# Designing a minibinder against an ArnR1-like protein

The target is an ArnR1-like winged helix-turn-helix domain-containing protein from the Asgard group.

Target sequence: MPAGNRTRYDIYADVISVLQFYGEAGISQIARRANLPIDRAKGIIHFMLSRGLMIKYENPKKRPVVIYSCTTRGYQYLELYKQLSHMVVEITEDEMEFGIDFKIEGI

Starting minibinder sequence: SDEEEKEFIQALTNIFIQLVALLKILLKRAPKDKKVRKLFKKGVKYVKKYEKELKKKDIDVDKLIKILFKIVKVIKQMLKIVKKLKQ

Structure prediction before any mutation:
Amino acid sequence: MPAGNRTRYDIYADVISVLQFYGEAGISQIARRANLPIDRAKGIIHFMLSRGLMIKYENPKKRPVVIYSCTTRGYQYLELYKQLSHMVVEITEDEMEFGIDFKIEGI
Amino acid sequence: SDEEEKEFIQALTNIFIQLVALLKILLKRAPKDKKVRKLFKKGVKYVKKYEKELKKKDIDVDKLIKILFKIVKVIKQMLKIVKKLKQ
Repeated sequence: MPAGNRTRYDIYADVISVLQFYGEAGISQIARRANLPIDRAKGIIHFMLSRGLMIKYENPKKRPVVIYSCTTRGYQYLELYKQLSHMVVEITEDEMEFGIDFKIEGI
Repeated sequence: SDEEEKEFIQALTNIFIQLVALLKILLKRAPKDKKVRKLFKKGVKYVKKYEKELKKKDIDVDKLIKILFKIVKVIKQMLKIVKKLKQ
């Protein structure tokens, strides 16, 4: 259910949360814990590496050979996401009683 | 790579849009409160800085993140006041 309705932004937060919890993880663990098909997890990880949200470590002598950890920028994104999610719930709970429109015109 | 940079900036901007909406909601709850109005103006200043950075040729992603945290801080300060006025 949440996996089928998650935005891409929700998925980034879920992946970072996995890395926060485990410290570091391989792709199989990331995919399992973030509820992602392995092919989708590959694309997400590629994106997150390219934007500096994640770093990659390779050790040919270990299994898994490739592990990932989160960067400061990745933890900053997660913190922003969590703060926003908490504030939206807290603030709009009152506005649901008054029927507020979230459309933002202009910027 | 260019598509990926655009996508992350869009993720940050999705957060930004929602933060702007929250600023407006909080102002509406206490539109005559002097402290809330002052904080809203501070928030708008950061909103304009974010928008200005988005227009640059070489967008500084770390600067966008820092601005978003400043807007979050303003919202938290406004919310604290609005909650006290509501009790």

All structures and binding changes described here are computational predictions, not observations.

## Design 1

Q: What do I15E and A21T, both in binder helix 1, do to the starting design?

A: They bring a predicted loss, so the start remains the running best. Binder Ile15 lies against target Tyr77, Leu80 and Leu84. Glutamate keeps only the leucines, and its charge probably suits them poorly. Threonine, like alanine, touches target Phe102.

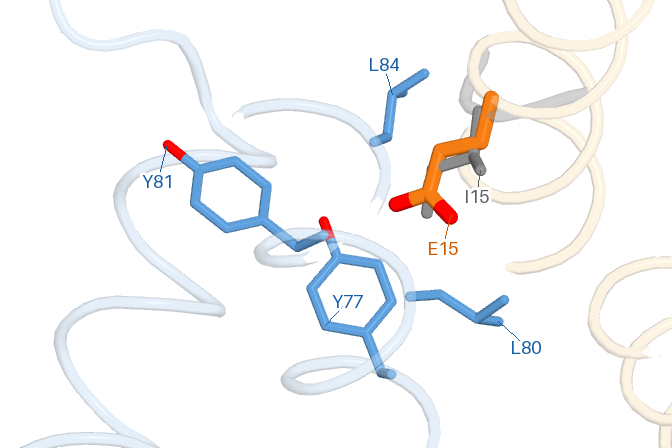
I15E beside target Tyr77, Leu80 and Leu84, with the old side chain gray, the new one orange and target residues blue. Dashes in these pictures mark polar contacts in a single prediction; the description keeps to bonds found in a majority of the models.

## Design 2

Q: What about I15R, with K83N in helix 3?

A: This design is predicted to bind far more weakly. Arginine leaves target Tyr77 and Leu80, reaching Tyr9 and forming a salt bridge with Asp10, while asparagine gives up the bridge to target Glu90. The new charge pair apparently cannot repay these losses.

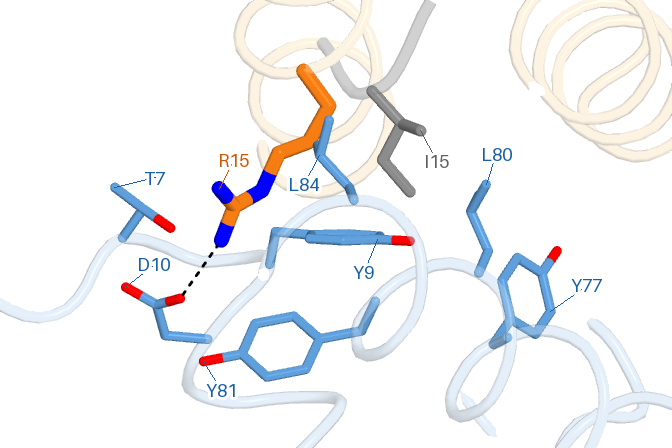
I15R among target Tyr9, Asp10, Tyr77, Leu80 and Leu84.

## Design 3

Q: How do two larger side chains in helix 1, E4F and A21L, fare?

A: Predicted binding is about the same, and neither is kept. Phenylalanine trades hydrogen bonds to target His46 and Ser50 for packing against Ser50 and Arg51, perhaps an even exchange. Leucine finds no partner beyond target Phe102.

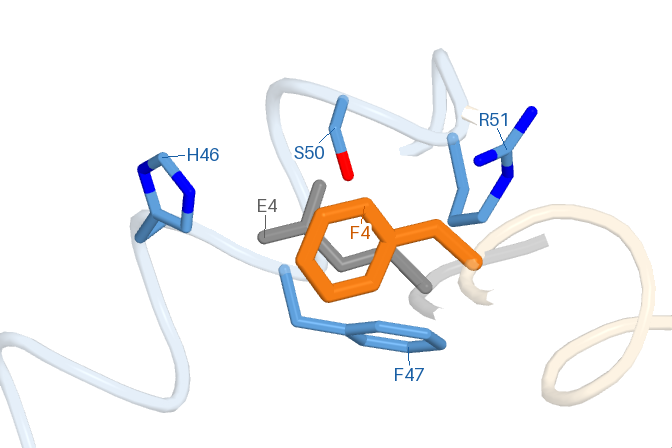
E4F near target His46, Phe47, Ser50 and Arg51.

## Design 4

Q: What happens with L68Y and I75M in helix 3?

A: The predicted loss is large. Binder Leu68 and Ile75 originally touch target Leu80 and Met87, respectively. The variant cannot be placed reliably, so its contacts offer no explanation.

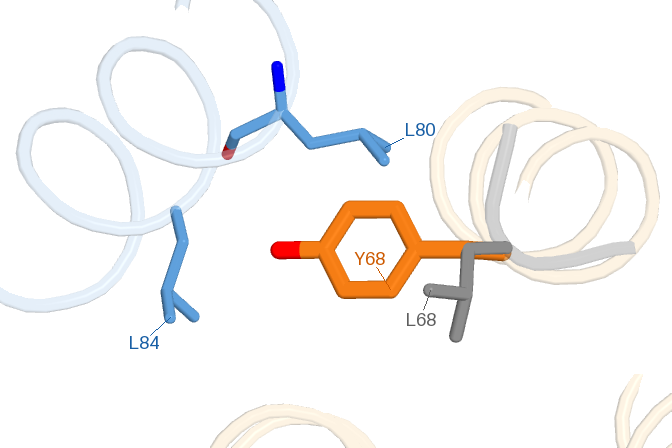
L68Y laid onto the earlier design's pose, beside target Leu80 and Leu84.

## Design 5

Q: Suppose helix 1 takes F8I, L22T and R29M. What follows?

A: The modelled interaction gets much weaker. Binder Phe8 spans target Phe47, Arg51, Leu53, Arg73 and Tyr77, whereas isoleucine reaches only Arg51. Threonine loses target Met87 and Val88, and methionine cannot form arginine's salt bridges to target Asp94 and Glu95. All three may contribute.

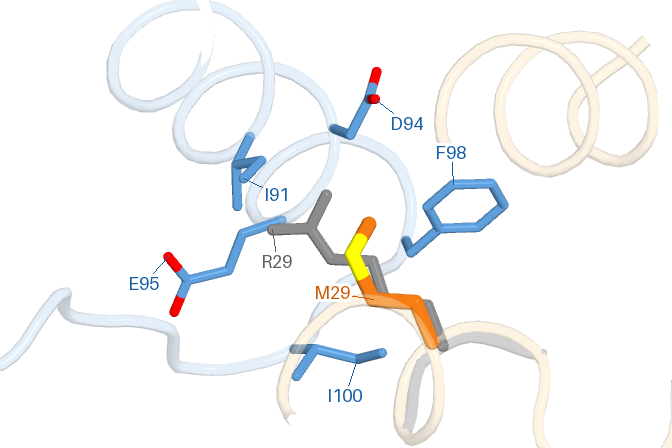
R29M near target Ile91, Asp94, Glu95 and Phe98, with the old binder laid onto the new pose.

## Design 6

Q: Where do E4S and A21G in helix 1, with I65N in helix 3, lead?

A: They lead to a predicted loss. Serine touches target Arg51 but drops the hydrogen bonds to His46 and Ser50. Glycine leaves target Phe102, and asparagine only grazes the target where isoleucine rested on Arg73 and Gln76. Glycine may also destabilize the helix.

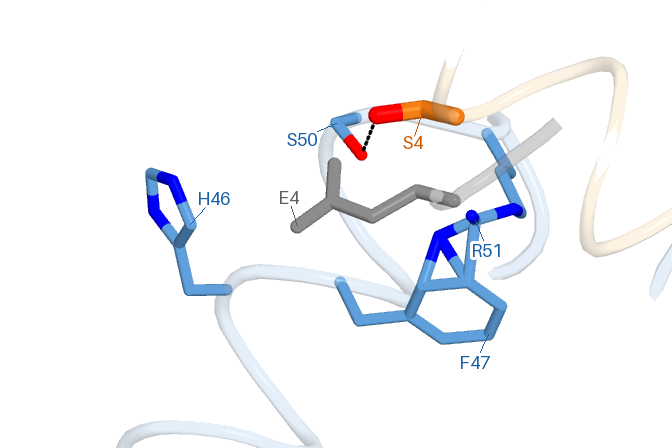
E4S beside target His46, Phe47, Ser50 and Arg51.

## Design 7

Q: How does the binder respond to F8D and I17V in helix 1, plus V61Q in helix 3?

A: It is predicted to bind worse. Aspartate pairs with target Arg51 but loses the ring's contacts with Leu53, Arg73 and Tyr77, a likely cost. Glutamine leaves target Arg73, and binder position 17 has no lasting contact either way.

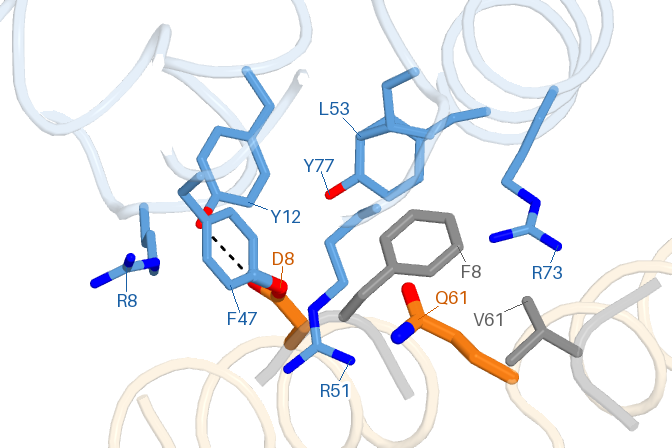
F8D and V61Q with target Phe47, Arg51, Leu53, Arg73 and Tyr77.

## Design 8

Q: What comes of E5D and R29N, at opposite ends of helix 1?

A: The modelled interaction holds roughly level, and the start stays the running best. Aspartate exchanges contact with target Arg51 for a salt bridge to Arg73. Asparagine loses the bridges to target Asp94 and Glu95 but finds Met96 and the Glu97 backbone, suggesting that those bridges are replaceable.

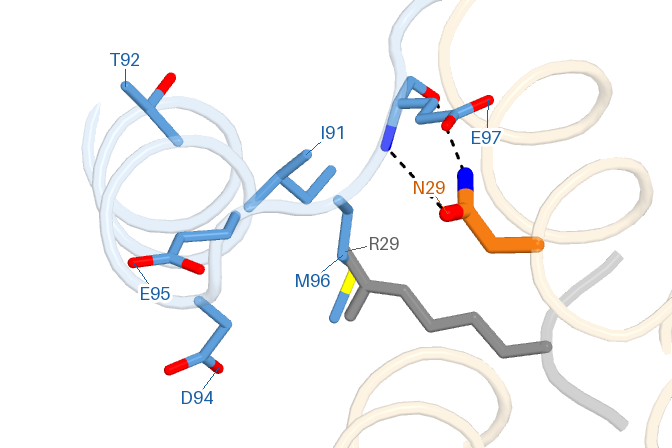
R29N near target Asp94, Glu95, Met96 and Glu97.

## Design 9

Q: And one change in each helix, L19F, E51M and I75L?

A: There is no clear predicted gain or loss, and none is kept. Phenylalanine retains target Leu84 and adds Leu80, leucine preserves the contact with target Met87, and binder position 51 stays off the interface. Elsewhere, gains at target Phe98 may offset losses at Met87 and Val88.

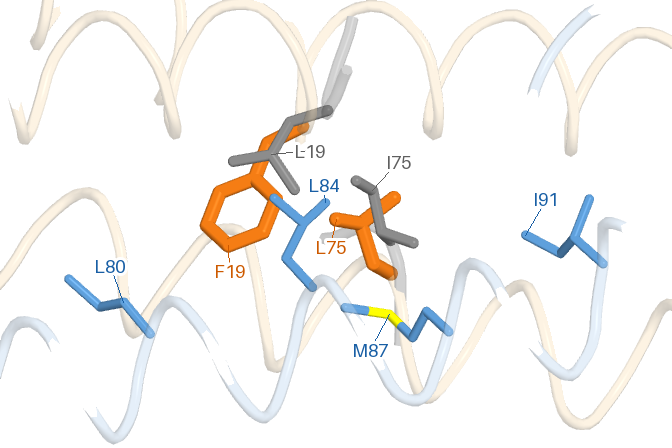
L19F and I75L beside target Leu80, Leu84 and Met87.

## Design 10

Q: What should we expect from I25S in helix 1, with I65G and K86R in helix 3?

A: The design is predicted to bind far worse and has no trustworthy placement. In the running best, binder Ile25 meets target Ile91, Ile100 and Phe102, binder Ile65 meets target Arg73 and Gln76, and binder Lys86 pairs with target Asp94. Removing both isoleucines plausibly costs packing.

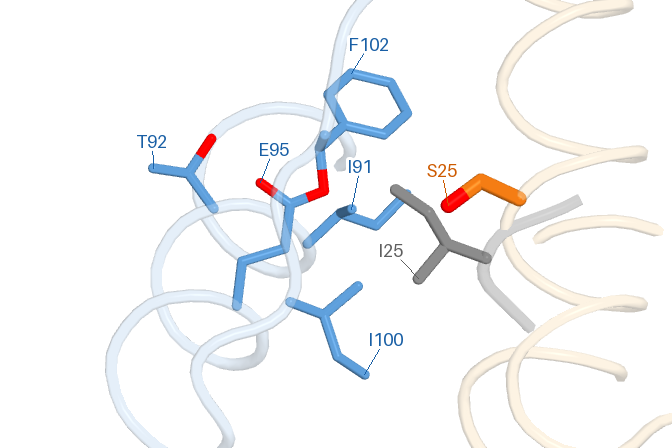
I25S with target Ile91, Ile100 and Phe102.

## Design 11

Q: How does I15R do alongside I25Y in helix 1 and V61S in helix 3?

A: The predicted loss is large, and the new contacts are too uncertain to read. All three changes replace aliphatic side chains that touch the target. Together with designs 1 and 2, this hints that binder position 15 disfavors charge, though it never changes alone.

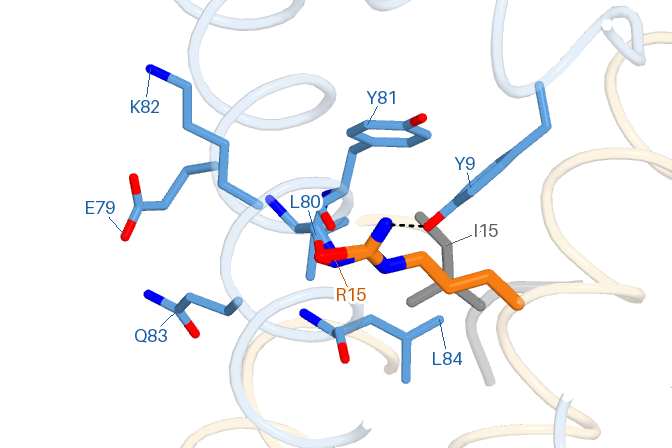
I15R with target Tyr9, Leu80 and Leu84.

## Design 12

Q: What do E5K, A11L and N14H in helix 1 do?

A: The design is predicted to bind more tightly and becomes the running best. Binder Ala11 touches only target Tyr9, whereas leucine also reaches Tyr12, Leu53 and Tyr77, apparently filling a hydrophobic hollow. Histidine keeps target Tyr9 and adds Glu105 and Ile107. Lysine leaves target Arg51 and only brushes Arg73. The three changes carry forward together, their individual effects unresolved.

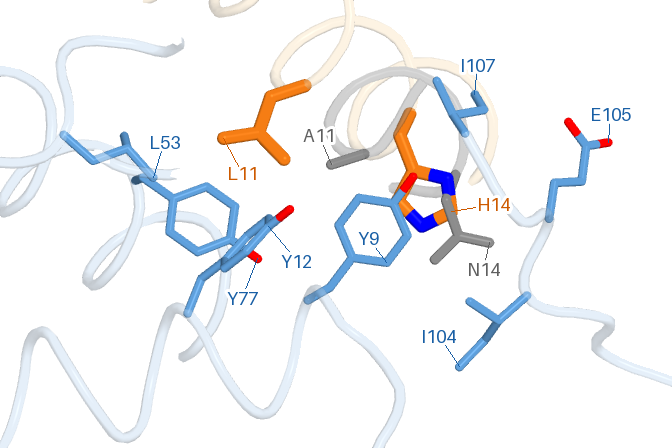
A11L and N14H among target Tyr9, Tyr12, Leu53, Tyr77, Glu105 and Ile107.

## Design 13

Q: Building on design 12, what about E4K and E7M in helix 1, with F69V in helix 3?

A: Predicted binding hardly moves, so design 12 stays. Lysine touches target Ser50 instead of Gly52, and methionine keeps target Arg51 while adding Ser50. Valine loses most of the packing against target Glu79 and Leu80, perhaps offset by a salt bridge from binder Asp62 to target Arg73.

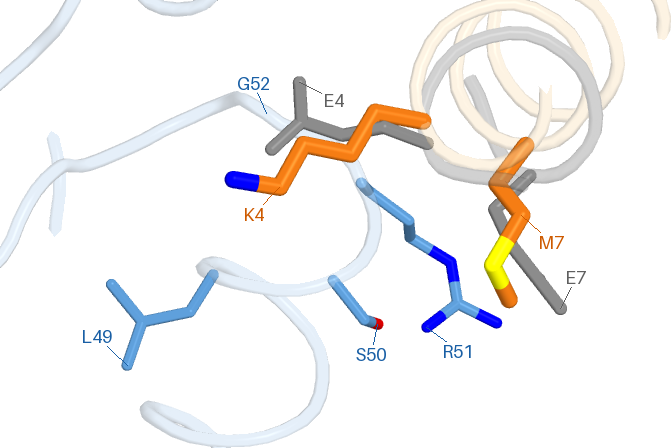
E4K and E7M beside target Ser50, Arg51 and Gly52.

## Design 14

Q: What results from E4R and L22A in helix 1, plus I75R in helix 3?

A: The modelled interaction gets far weaker, and the binder shifts. Alanine retains little of leucine's hold on target Met87, Val88, Ile91 and Phe102. Binder Arg4 hydrogen-bonds to target His46 and binder Arg75 pairs with target Glu90, but these polar links seem a poor substitute for hydrophobic packing.

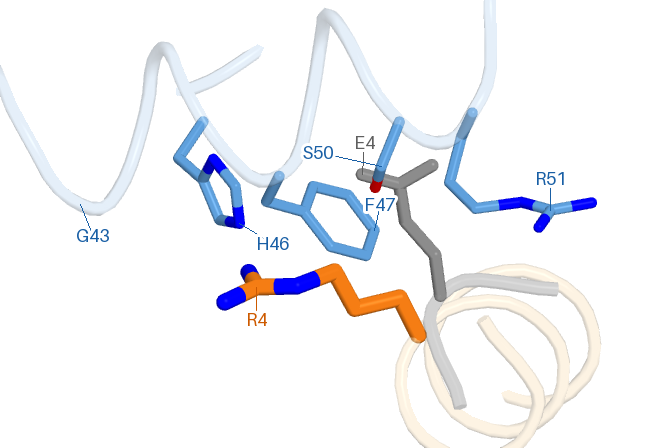
E4R near target His46 and Phe47, with the old binder laid onto the new pose.

## Design 15

Q: What if helix 1 takes K5E, L11T and H14N?

A: The design is predicted to bind more weakly. Of leucine's partners, threonine keeps only target Tyr77. Asparagine loses target Glu105 and Ile107, and glutamate makes no stable contact. This fits a preference for leucine at binder position 11, although the two reversions may also matter.

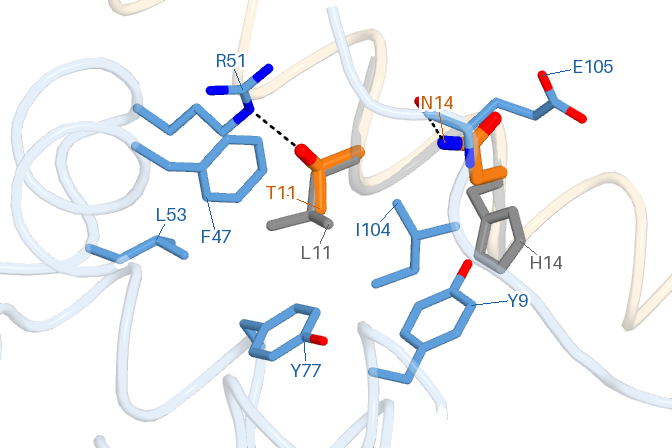
L11T and H14N with target Tyr9, Leu53, Tyr77 and Glu105.

## Design 16

Q: How do E4D and L19Y in helix 1 combine with L68F in helix 3?

A: They produce a large predicted loss. Aspartate loosens the contact with target Gly52, phenylalanine keeps target Leu80, and tyrosine gains packing and hydrogen bonds to the target backbone at Leu80 and Leu84. These contacts do not explain so large a loss, though crowding by the rings is possible.

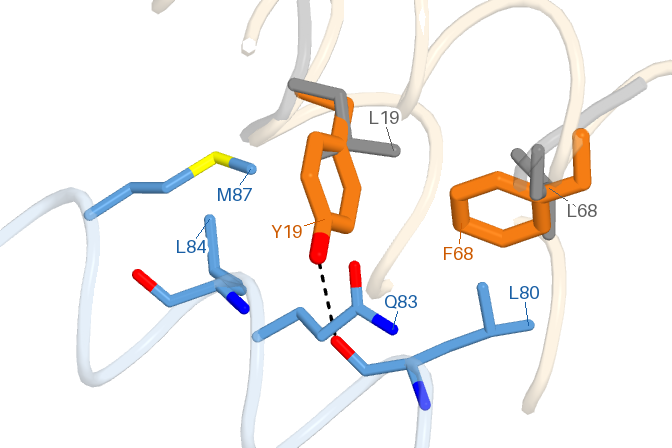
L19Y and L68F against target Leu80, Gln83, Leu84 and Met87.

## Design 17

Q: What is the effect of E4Q in helix 1 and V72I in helix 3?

A: There is a predicted gain, making this the running best. Glutamine keeps target Gly52 and adds a hydrogen bond to the Leu49 backbone; unlike glutamate, its side chain can donate one. Isoleucine meets target Gln83 and Met87 as valine does, perhaps more snugly. Binder Asp62 also pairs with target Arg73. Either change could be responsible.

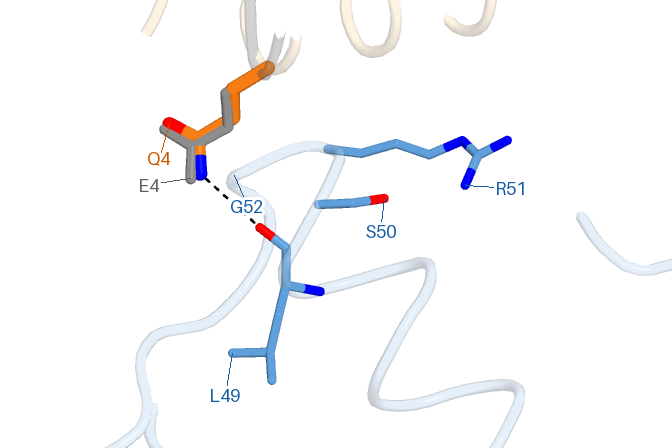
E4Q beside target Leu49, Ser50, Arg51 and Gly52.

## Design 18

Q: Starting from design 17, how do H14E in helix 1 and F69L in helix 3 fare?

A: The pair is predicted to bind worse and is not kept. Glutamate touches target Phe102 instead of Tyr9, and leucine keeps target Leu80 but loses Glu79. Binder Leu11 also loses target Tyr9 and Tyr12, so the cost may spread to neighboring contacts.

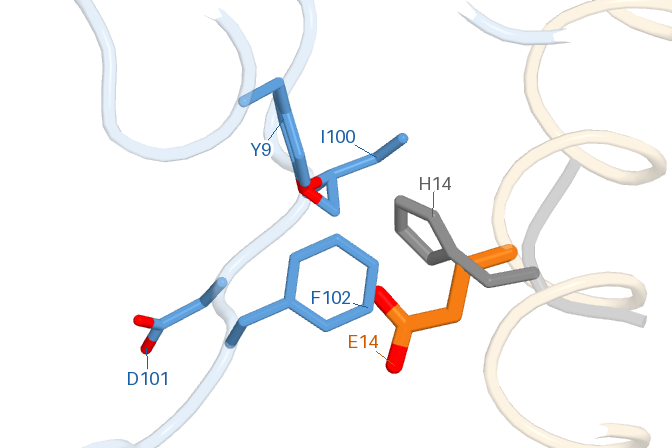
H14E with target Tyr9 and Phe102.

## Design 19

Q: What happens with F8Y and L22A in helix 1, and L68G in helix 3?

A: The modelled interaction gets weaker. Tyrosine keeps target Leu53 and Arg73 and adds a hydrogen bond to the latter's backbone. Alanine loses target Met87 and Val88 and merely skims Ile91, while glycine scarcely reaches target Leu80. The missing leucines are the likelier cause.

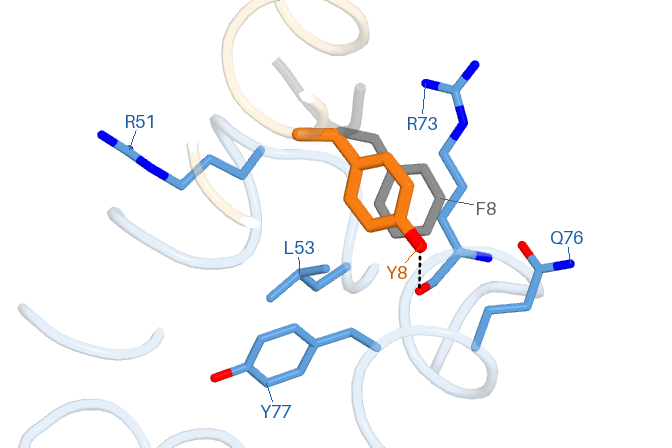
F8Y near target Leu53, Arg73 and Tyr77.

## What the predictions favor

The overall best is design 17, which carries E4Q, E5K, A11L, N14H and V72I. It is predicted to bind far more tightly than the start, with a confidently modelled interface.

Final sequence: SDEQKKEFIQLLTHIFIQLVALLKILLKRAPKDKKVRKLFKKGVKYVKKYEKELKKKDIDVDKLIKILFKIIKVIKQMLKIVKKLKQ

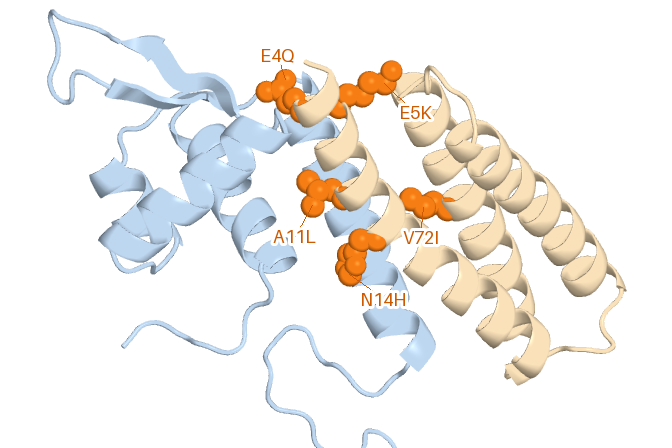
The final complex, with the target pale blue, the binder pale orange and side chains that differ from the start as orange spheres.

The predictions favor a hydrophobic face across binder helices 1 and 3. In helix 1, that means an aromatic ring at position 8 against target Leu53 and Arg73, and leucine at 11 among target Tyr9, Tyr12, Leu53 and Tyr77. Isoleucine at 15 covers target Tyr77, Leu80 and Leu84, and leucine at 22 covers target Met87, Val88 and Ile91. In helix 3, binder Leu68, Ile72 and Ile75 supply aliphatic packing along target Leu80, Gln83 and Met87.

Around this face, the favored design places binder Gln4 by the target's Leu49 backbone and binder His14 against target Tyr9. Binder Glu7, Asp62 and Lys83 pair with target Arg51, Arg73 and Glu90, respectively.

Because every change comes in company, the cautions are inferences. The predictions disfavor charge at binder positions 8 and 15, small side chains at 11 and 22, and either an aromatic ring or glycine at 68. Above all, they argue against giving up central hydrophobic packing for a new salt bridge or hydrogen bond.